Engineer: The target is an Acidobacteriaceae peptide/nickel transport system ATP-binding protein: MPHPLLEVDNLTIAFPHQTAVDGISFQINPGETLGLVGESGSGKSATSLAILRLLPPTANITGSIIFDGQPLLTLPEPAMRRHRGRSIAMIFQEPMTALNPVMPVGAQIAEALIAHNDGIHHPELSRRAIREKVLAAMHEVALPEPERRLHDYPHQFSGGQRQRILIAMAIINRPRLLIADEPTTALDVTVQAQILALLNDLRRTRGLSMLFISHDLAVVSQVADRVAVMQHGHIVEQAPTHQLFHSPQHPYTRKLLASAPTMQTDRTQPLATLA

The starting minibinder is: DLERAEKELEKALKKWQKKGQKLWRRFLDDDEDADLFRDRMREFYRENQEEFRKMYRKYYEELRKELRQ

Computed backbone of the complex, before any changes:
Amino acid sequence: MPHPLLEVDNLTIAFPHQTAVDGISFQINPGETLGLVGESGSGKSATSLAILRLLPPTANITGSIIFDGQPLLTLPEPAMRRHRGRSIAMIFQEPMTALNPVMPVGAQIAEALIAHNDGIHHPELSRRAIREKVLAAMHEVALPEPERRLHDYPHQFSGGQRQRILIAMAIINRPRLLIADEPTTALDVTVQAQILALLNDLRRTRGLSMLFISHDLAVVSQVADRVAVMQHGHIVEQAPTHQLFHSPQHPYTRKLLASAPTMQTDRTQPLATLA
Amino acid sequence: DLERAEKELEKALKKWQKKGQKLWRRFLDDDEDADLFRDRMREFYRENQEEFRKMYRKYYEELRKELRQ
């Protein structure tokens, strides 16, 4: 039996004037991608921030979040810091707010490596080793000419290339779990497909587990093994992706599917054209 | 005025880009450990944010004056 990498149980997130998440439960197995889908304000992003304990102090969080057997909500801050950007990485929706416009991208990727390996003074973190790891990360996300372009600023890259830089920053410490929050929403359809393909490749080559957050069921269907549908702070349905698309149970899920055509919808074309 | 505030902001961006490049190139060329680079990066971010916060407030004040006519 596989042991879950991430277990979220009865998670509630309350701010002074509203409850953003109300008693949700889900799990992610090693190598599994769970899609978390819902409209804006459904609690998706609050859930992702709670896992990393990045919510403001005004948020009251109850329930449990177990990562690789460790209860994240009760860890001392030094122990939690060893997860942020190391074992658990996050990709945010807006690349320009995540990249400093006046710092070369190579330096920012290097900082992601160094900041999450505090206190290590071994040869593997020497200047040469850091440069090599930065170049390897840039190559892995298919950025062209990494030996030259590590000196370039974010504005010298396309939107899709900036997204690849953020992915490089997220994966350089070889995390076990990647939280991807709307990672393709600001991209055009062709670039979106390329980023989704990259994420799938990284999942397969690294055994990466993923929490993929989106408002678009069609996007989630391309990467997720299972889907959890959120509405108004609740999970209203959870199922393997194919089951969710073929046999949706909740009215909200059916509504979302009606606006997001799939391969299964296309296969309902009459076979009469073949006869 | 607004045009002068915009030019000051552009000049500050170029100044900080040069500083960022120097910091990065020095790290790549020097035989210093990652702790020093991390400390220099943290200092750079603090100084960068503080200067732009001041300049952004000045720019916003000029913008509000121009919109009021």
């Amino acid at each position: 039996m596989p042991h879950p990498l991430l277990e979220v149980d009865n998670l509630t997130i309350a701010f002074p004037h509203q409850t953003a998440v109300d008693g949700i439960s889900f799990q992610i197995n090693p190598g599994e991608t769970l899609g978390l889908v819902g409209e804006s304000g459904s609690g998706k992003s609050a859930t992702s921030l709670a896992i990393l304990r990045l919510l403001p102090p005004t948020a009251n969080i109850t329930g449990s979040i177990i990562f690789d057997g460790q209860p994240l909500l009760t860890l001392p801050e030094p122990a939690m810091r060893r997860h942020r950007g190391r074992s658990i990485a996050m990709i945010f929706q807006e690349p320009m707010t995540a990249l400093n416009p006046v710092m070369p991208v190579g330096a920012q990727i290097a900082e992601a490596l160094i900041a999450h390996n505090d206190g290590i003074h071994h040869p593997e973190l020497s200047r040469r080793a850091i440069r090599e790891k930065v170049l390897a990360a840039m190559h892995e996300v298919a950025l062209p000419e990494p030996e030259r372009r590590l000196h370039d600023y974010p504005h010298q890259f396309s939107g899709g290339q900036r997204q690849r830089i953020l992915i490089a920053m997220a994966i350089i410490n070889r995390p076990r779990l990647l939280i991807a929050d709307e990672p393709t929403t600001a991209l055009d359809v062709t670039v979106q497909a390329q980023i989704l393909a990259l994420l799938n490749d990284l999942r397969r080559t690294r055994g990466l587990s993923m929490l993929f957050i989106s408002h678009d069921l069609a996007v989630v269907s391309q990467v997720a093994d299972r889907v959890a549908v959120m509405q108004h702070g609740h999970i209203v349905e959870q199922a393997p992706t194919h089951q969710l698309f073929h046999s949706p149970q909740h009215p909200y899920t059916r509504k979302l599917l009606a606006s997001a055509p799939t391969m299964q919808t296309d296969r309902t074309q009459p076979l009469a054209t073949l006869a | 005025d607004l045009e002068r505030a915009e030019k000051e902001l552009e000049k500050a961006l170029k100044k900080w880009q040069k500083k960022g490049q120097k910091l990065w190139r020095r790290f790549l060329d020097d035989d210093e450990d990652a702790d020093l680079f991390r400390d220099r990066m943290r200092e750079f971010y603090r100084e960068n944010q503080e200067e732009f916060r001041k300049m952004y407030r000045k720019y916003y004040e000029e913008l509000r004056k121009e919109l009021r006519q």

Where do they meet?

Analyst: Two binder helices cover the target from Asn100 to Asp118, around Arg127, and around His151 and Tyr153. Every structure and binding verdict here is computed, not measured.

Engineer: Is the binder variant with p.Phe37Gln and p.Phe44Trp a gain or a loss?

Analyst: A large predicted loss, with no reliable pose. Phe37 rests on target Ala107 and Ile114, and Phe44 on target Val102 and Met103. Polarity at one hydrophobic patch or bulk at the other could be responsible.

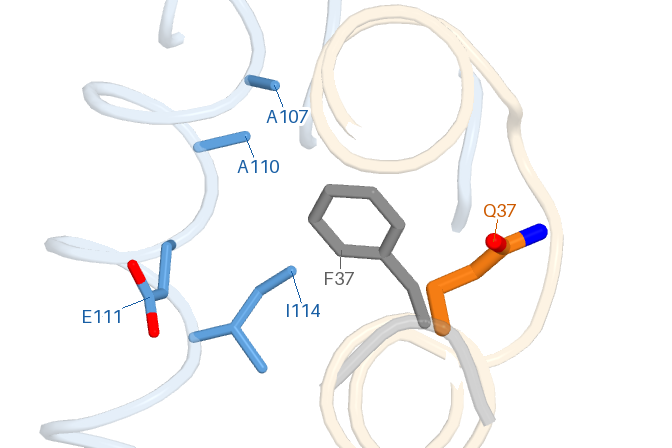
Binder p.Phe37Gln overlaid on the earlier pose, old side chain gray and new orange, with target Ala107 and Ile114 in blue. The close-ups each come from a single predicted structure, whose polar contacts are dashed; the text goes by what most predictions agree on, which may be fewer bonds.

Engineer: Determine whether binding rises after p.Phe37Ile alone.

Analyst: No, predicted binding falls steeply, and placement is uncertain. Hydrophobicity seems insufficient: branched isoleucine probably cannot match the ring's reach across target Ala107 and Ile114.

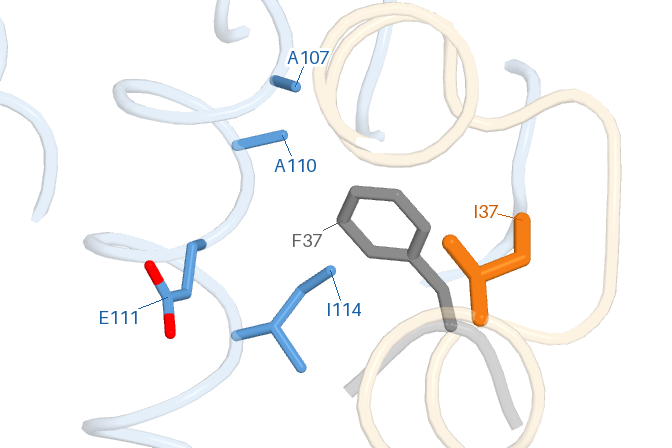
Binder p.Phe37Ile overlaid on the earlier pose, near target Ala107 and Ile114.

Engineer: With p.Glu32Met and p.Phe37Tyr, should we expect improvement?

Analyst: No, expect a decline, without a dependable pose. Loop residue Glu32 only grazes target Arg127. Tyrosine keeps the ring at 37, but its hydroxyl may suit that nonpolar patch poorly. Neither edit is isolated.

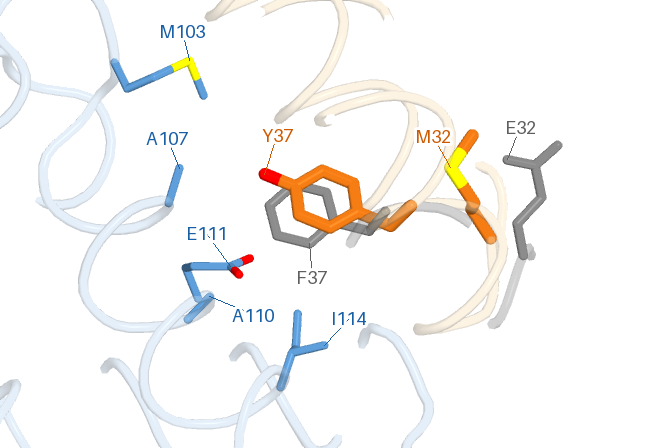
Binder p.Phe37Tyr and p.Glu32Met, with target Met103, Ala107 and Ile114.

Engineer: Will p.Leu28Met and p.Arg38Ala let the binder engage more strongly?

Analyst: No, less strongly in the prediction. Met28 keeps leucine's backbone hydrogen bond to target Arg127 and its packing on Arg131. Ala38 loses arginine's salt bridge to target Asp118 and hardly reaches Ile114, making it the likelier cause.

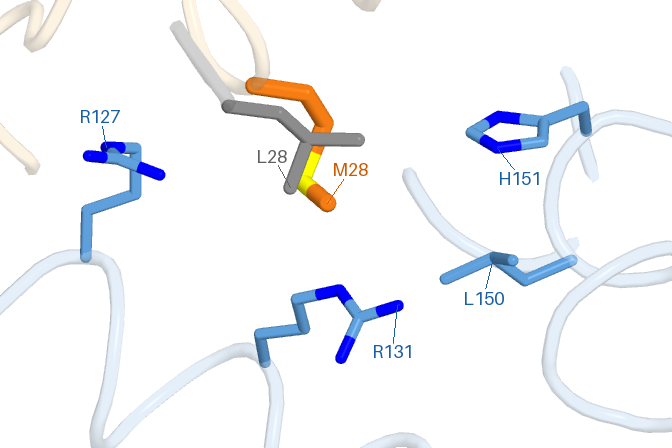
Binder p.Leu28Met beside target Arg127 and Arg131.

Engineer: Is the p.Ala34Pro variant worse than the working design?

Analyst: No, it's predicted to be better, and becomes the working design. Alanine touches target Ile114; proline adds Ile130. Its ring plausibly fills more of this hydrophobic surface, and proline is often tolerated near a helix's start, as here in the second helix.

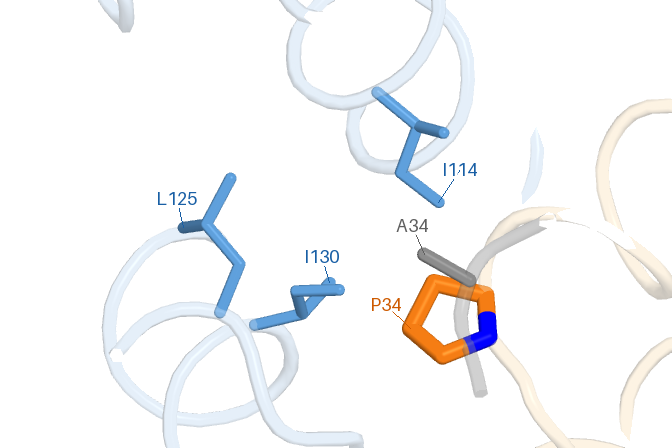
Binder p.Ala34Pro with target Ile114, Leu125 and Ile130.

Engineer: Does the p.Trp24Val variant bind more tightly?

Analyst: No, modelled binding is far weaker, with no trustworthy pose. Trp24, in the first helix, lies against target Pro104, Gly106, Ala107, Ala110, Leu150 and His151, hydrogen bonding to His151 and the Leu150 backbone. Valine has neither that breadth nor a side-chain donor.

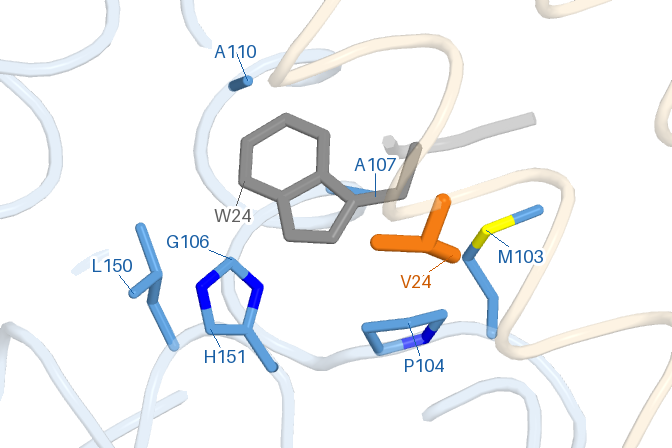
Binder p.Trp24Val overlaid on the earlier pose, among target Pro104, Ala107, Leu150 and His151.

Engineer: Are p.Leu13Met, p.Arg38Tyr and p.Phe44Trp together a gain or a loss?

Analyst: Seemingly a heavy loss, with no credible predicted pose. In the working design, Leu13 and Phe44 touch target Val102, and Arg38 touches Ile114. Tryptophan at 44 recurs from the first trial, so crowding is a suspect, though unproven.

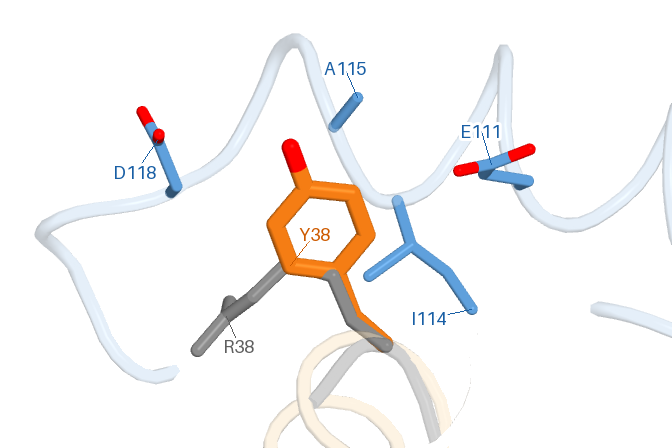
Binder p.Arg38Tyr with target Glu111, Ile114, Ala115 and Asp118.

Engineer: Determine whether binding rises after p.Phe27Gln and p.Phe44Trp.

Analyst: No, it is predicted to fall sharply, and the pose is unresolved. Phe27 packs against target Arg127 and Ile130, a surface glutamine would probably cover less well. Tryptophan at 44 again shares the suspicion.

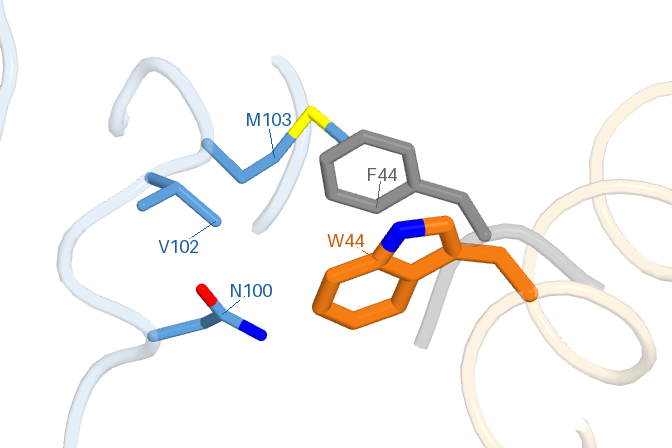
Binder p.Phe44Trp overlaid on the earlier pose, by target Asn100, Val102 and Met103.

Engineer: If we introduced p.Leu13Gln, p.Asp31Phe and p.Met41Gln, should the binder improve?

Analyst: No, expect a steep decline and no settled pose. Leu13 contacts target Val102, loop residue Asp31 forms a salt bridge with Arg127, and Met41 lies across Met103, Ala107 and Glu111. Two hydrophobic side chains turn polar and a charge disappears; any could matter.

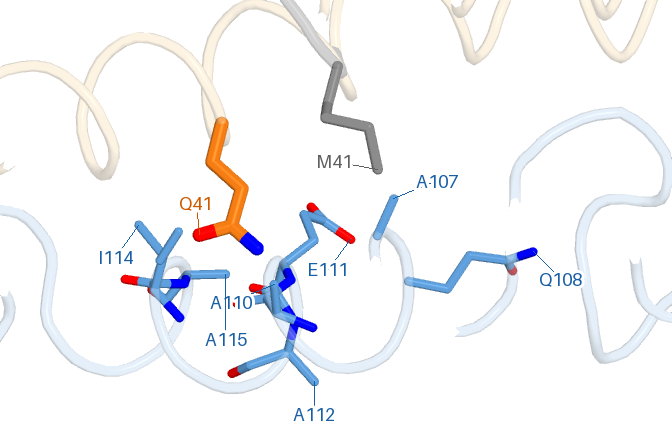
Binder p.Met41Gln overlaid on the earlier pose, near target Ala107 and Glu111.

Engineer: Will p.Gln17Arg and p.Phe52Leu strengthen engagement?

Analyst: Yes, the prediction is stronger, and both carry forward. Arg17 preserves glutamine's contacts with target Pro101, Val102 and Tyr153, while its longer side chain adds packing and a hydrogen bond with His155. Position 52 touches target Val102 either way. That points toward arginine, without isolating it.

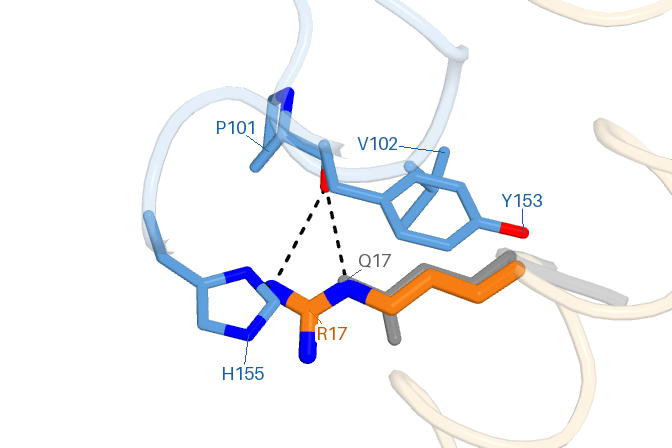
Binder p.Gln17Arg with target Pro101, Val102, Tyr153 and His155.

Engineer: Is the variant with p.Tyr45Lys and p.Glu61Arg worse than the working design?

Analyst: No, it's computed to be better, so both stay. Position 45 trades packing on target Asn100 for a salt bridge with Glu111. That charge pairing is the plausible explanation, since neither residue at 61 steadily contacts the target, although an indirect contribution remains possible.

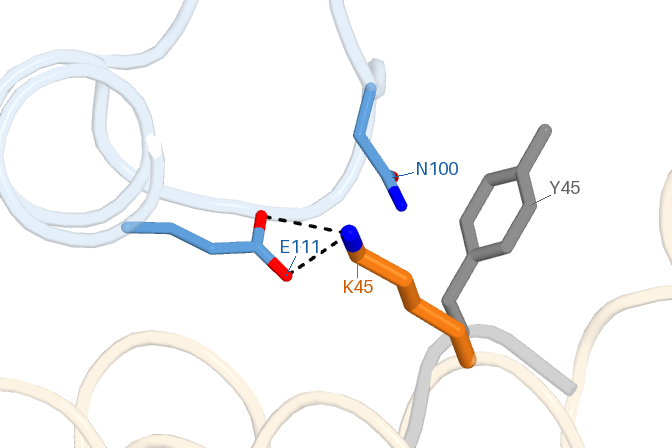
Binder p.Tyr45Lys with target Asn100 and Glu111.

Engineer: With p.Gln21Gly, p.Arg38Tyr and p.Met41Leu, is binding tighter?

Analyst: Yes, it is predicted to be tighter, and all three join the working design. Tyr38 extends arginine's contact with target Ile114 to Glu111 and Ala115. Leu41 keeps target Met103 and Glu111 but loses Ala107. Gly21 gives up glutamine's hydrogen bonds to the target's His151 backbone and Tyr153, bonding to Tyr153 through its own backbone instead. Broader aromatic packing may outweigh the lost contacts, but credit is shared. Tyr38 also appeared in an earlier losing combination, so its companions evidently matter.

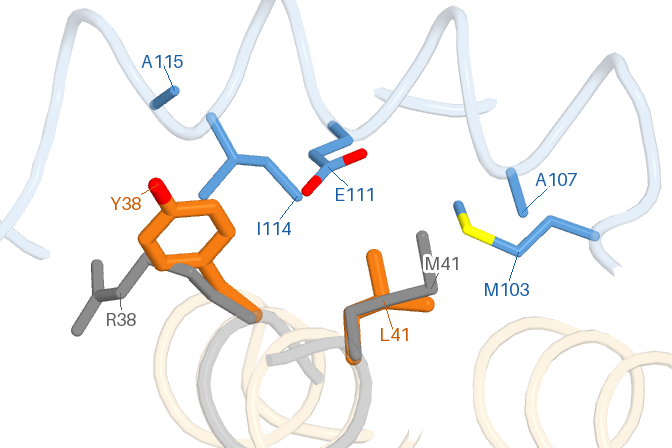
Binder p.Met41Leu and p.Arg38Tyr with target Met103, Glu111, Ile114 and Ala115.

Engineer: Do p.Trp24Leu and p.Glu32Val amount to a gain or a loss?

Analyst: A large loss in the prediction, with no convincing pose. Glu32 merely brushes target Arg127, so suspicion falls on losing tryptophan's broad ring and its hydrogen bonds to target Leu150 and His151.

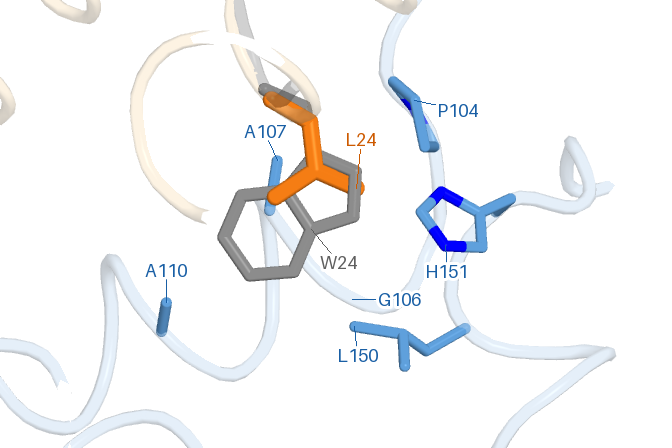
Binder p.Trp24Leu among target Pro104, Ala110, Leu150 and His151.

Engineer: Determine whether binding rises after p.Trp24Leu and p.Phe44Leu.

Analyst: No, computed binding falls a long way. Leu24 retains most of tryptophan's neighbors but loses target Ala110 and both hydrogen bonds. Leu44 keeps target Met103 and loses Val102. Both smaller side chains appear to underfill their sites.

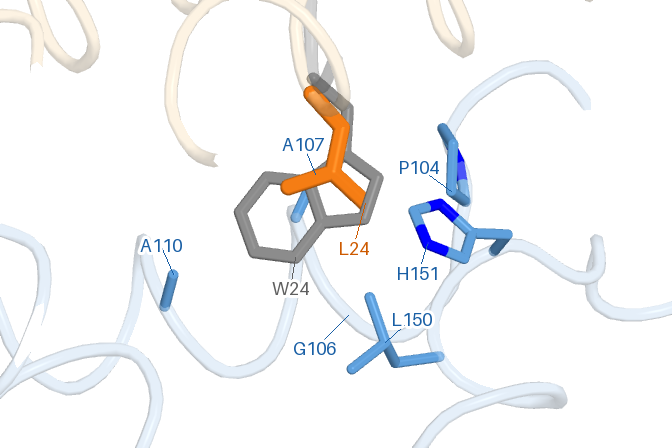
Binder p.Trp24Leu with target Gly106, Ala107, Ala110 and His151.

Engineer: Which design is best overall?

Analyst: The one carrying p.Gln17Arg, p.Gln21Gly, p.Ala34Pro, p.Arg38Tyr, p.Met41Leu, p.Tyr45Lys, p.Phe52Leu and p.Glu61Arg. It is predicted to bind far better than the start, with a confidently modelled interface: DLERAEKELEKALKKWRKKGGKLWRRFLDDDEDPDLFYDRLREFKRENQEELRKMYRKYYRELRKELRQ

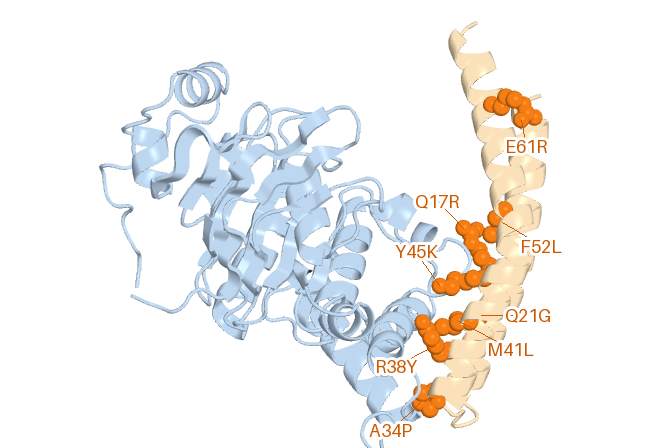
The final complex, target pale blue and binder pale orange, with side chains that differ from the start as orange spheres.

Engineer: What does this target want from a binder?

Analyst: The predictions favor an aromatic core: binder Trp24 for packing and hydrogen bonding at target Leu150 and His151, and Phe37 against Ala107 and Ile114. Single edits support both. Binder Phe27 and Phe44 also look worth keeping, though they change only in combinations.

Around that core, they favor binder Pro34 between target Ile114 and Ile130 and, on evidence from grouped edits, Tyr38 over Ile114, a hydrophobic residue at 41, Arg17 reaching His155, and the charge pairs of Lys45 with Glu111 and Asp31 with Arg127. They discourage smaller aliphatic residues at 24 or 37 and, less certainly, tryptophan at 44, alanine at 38, or glutamine on the hydrophobic patches.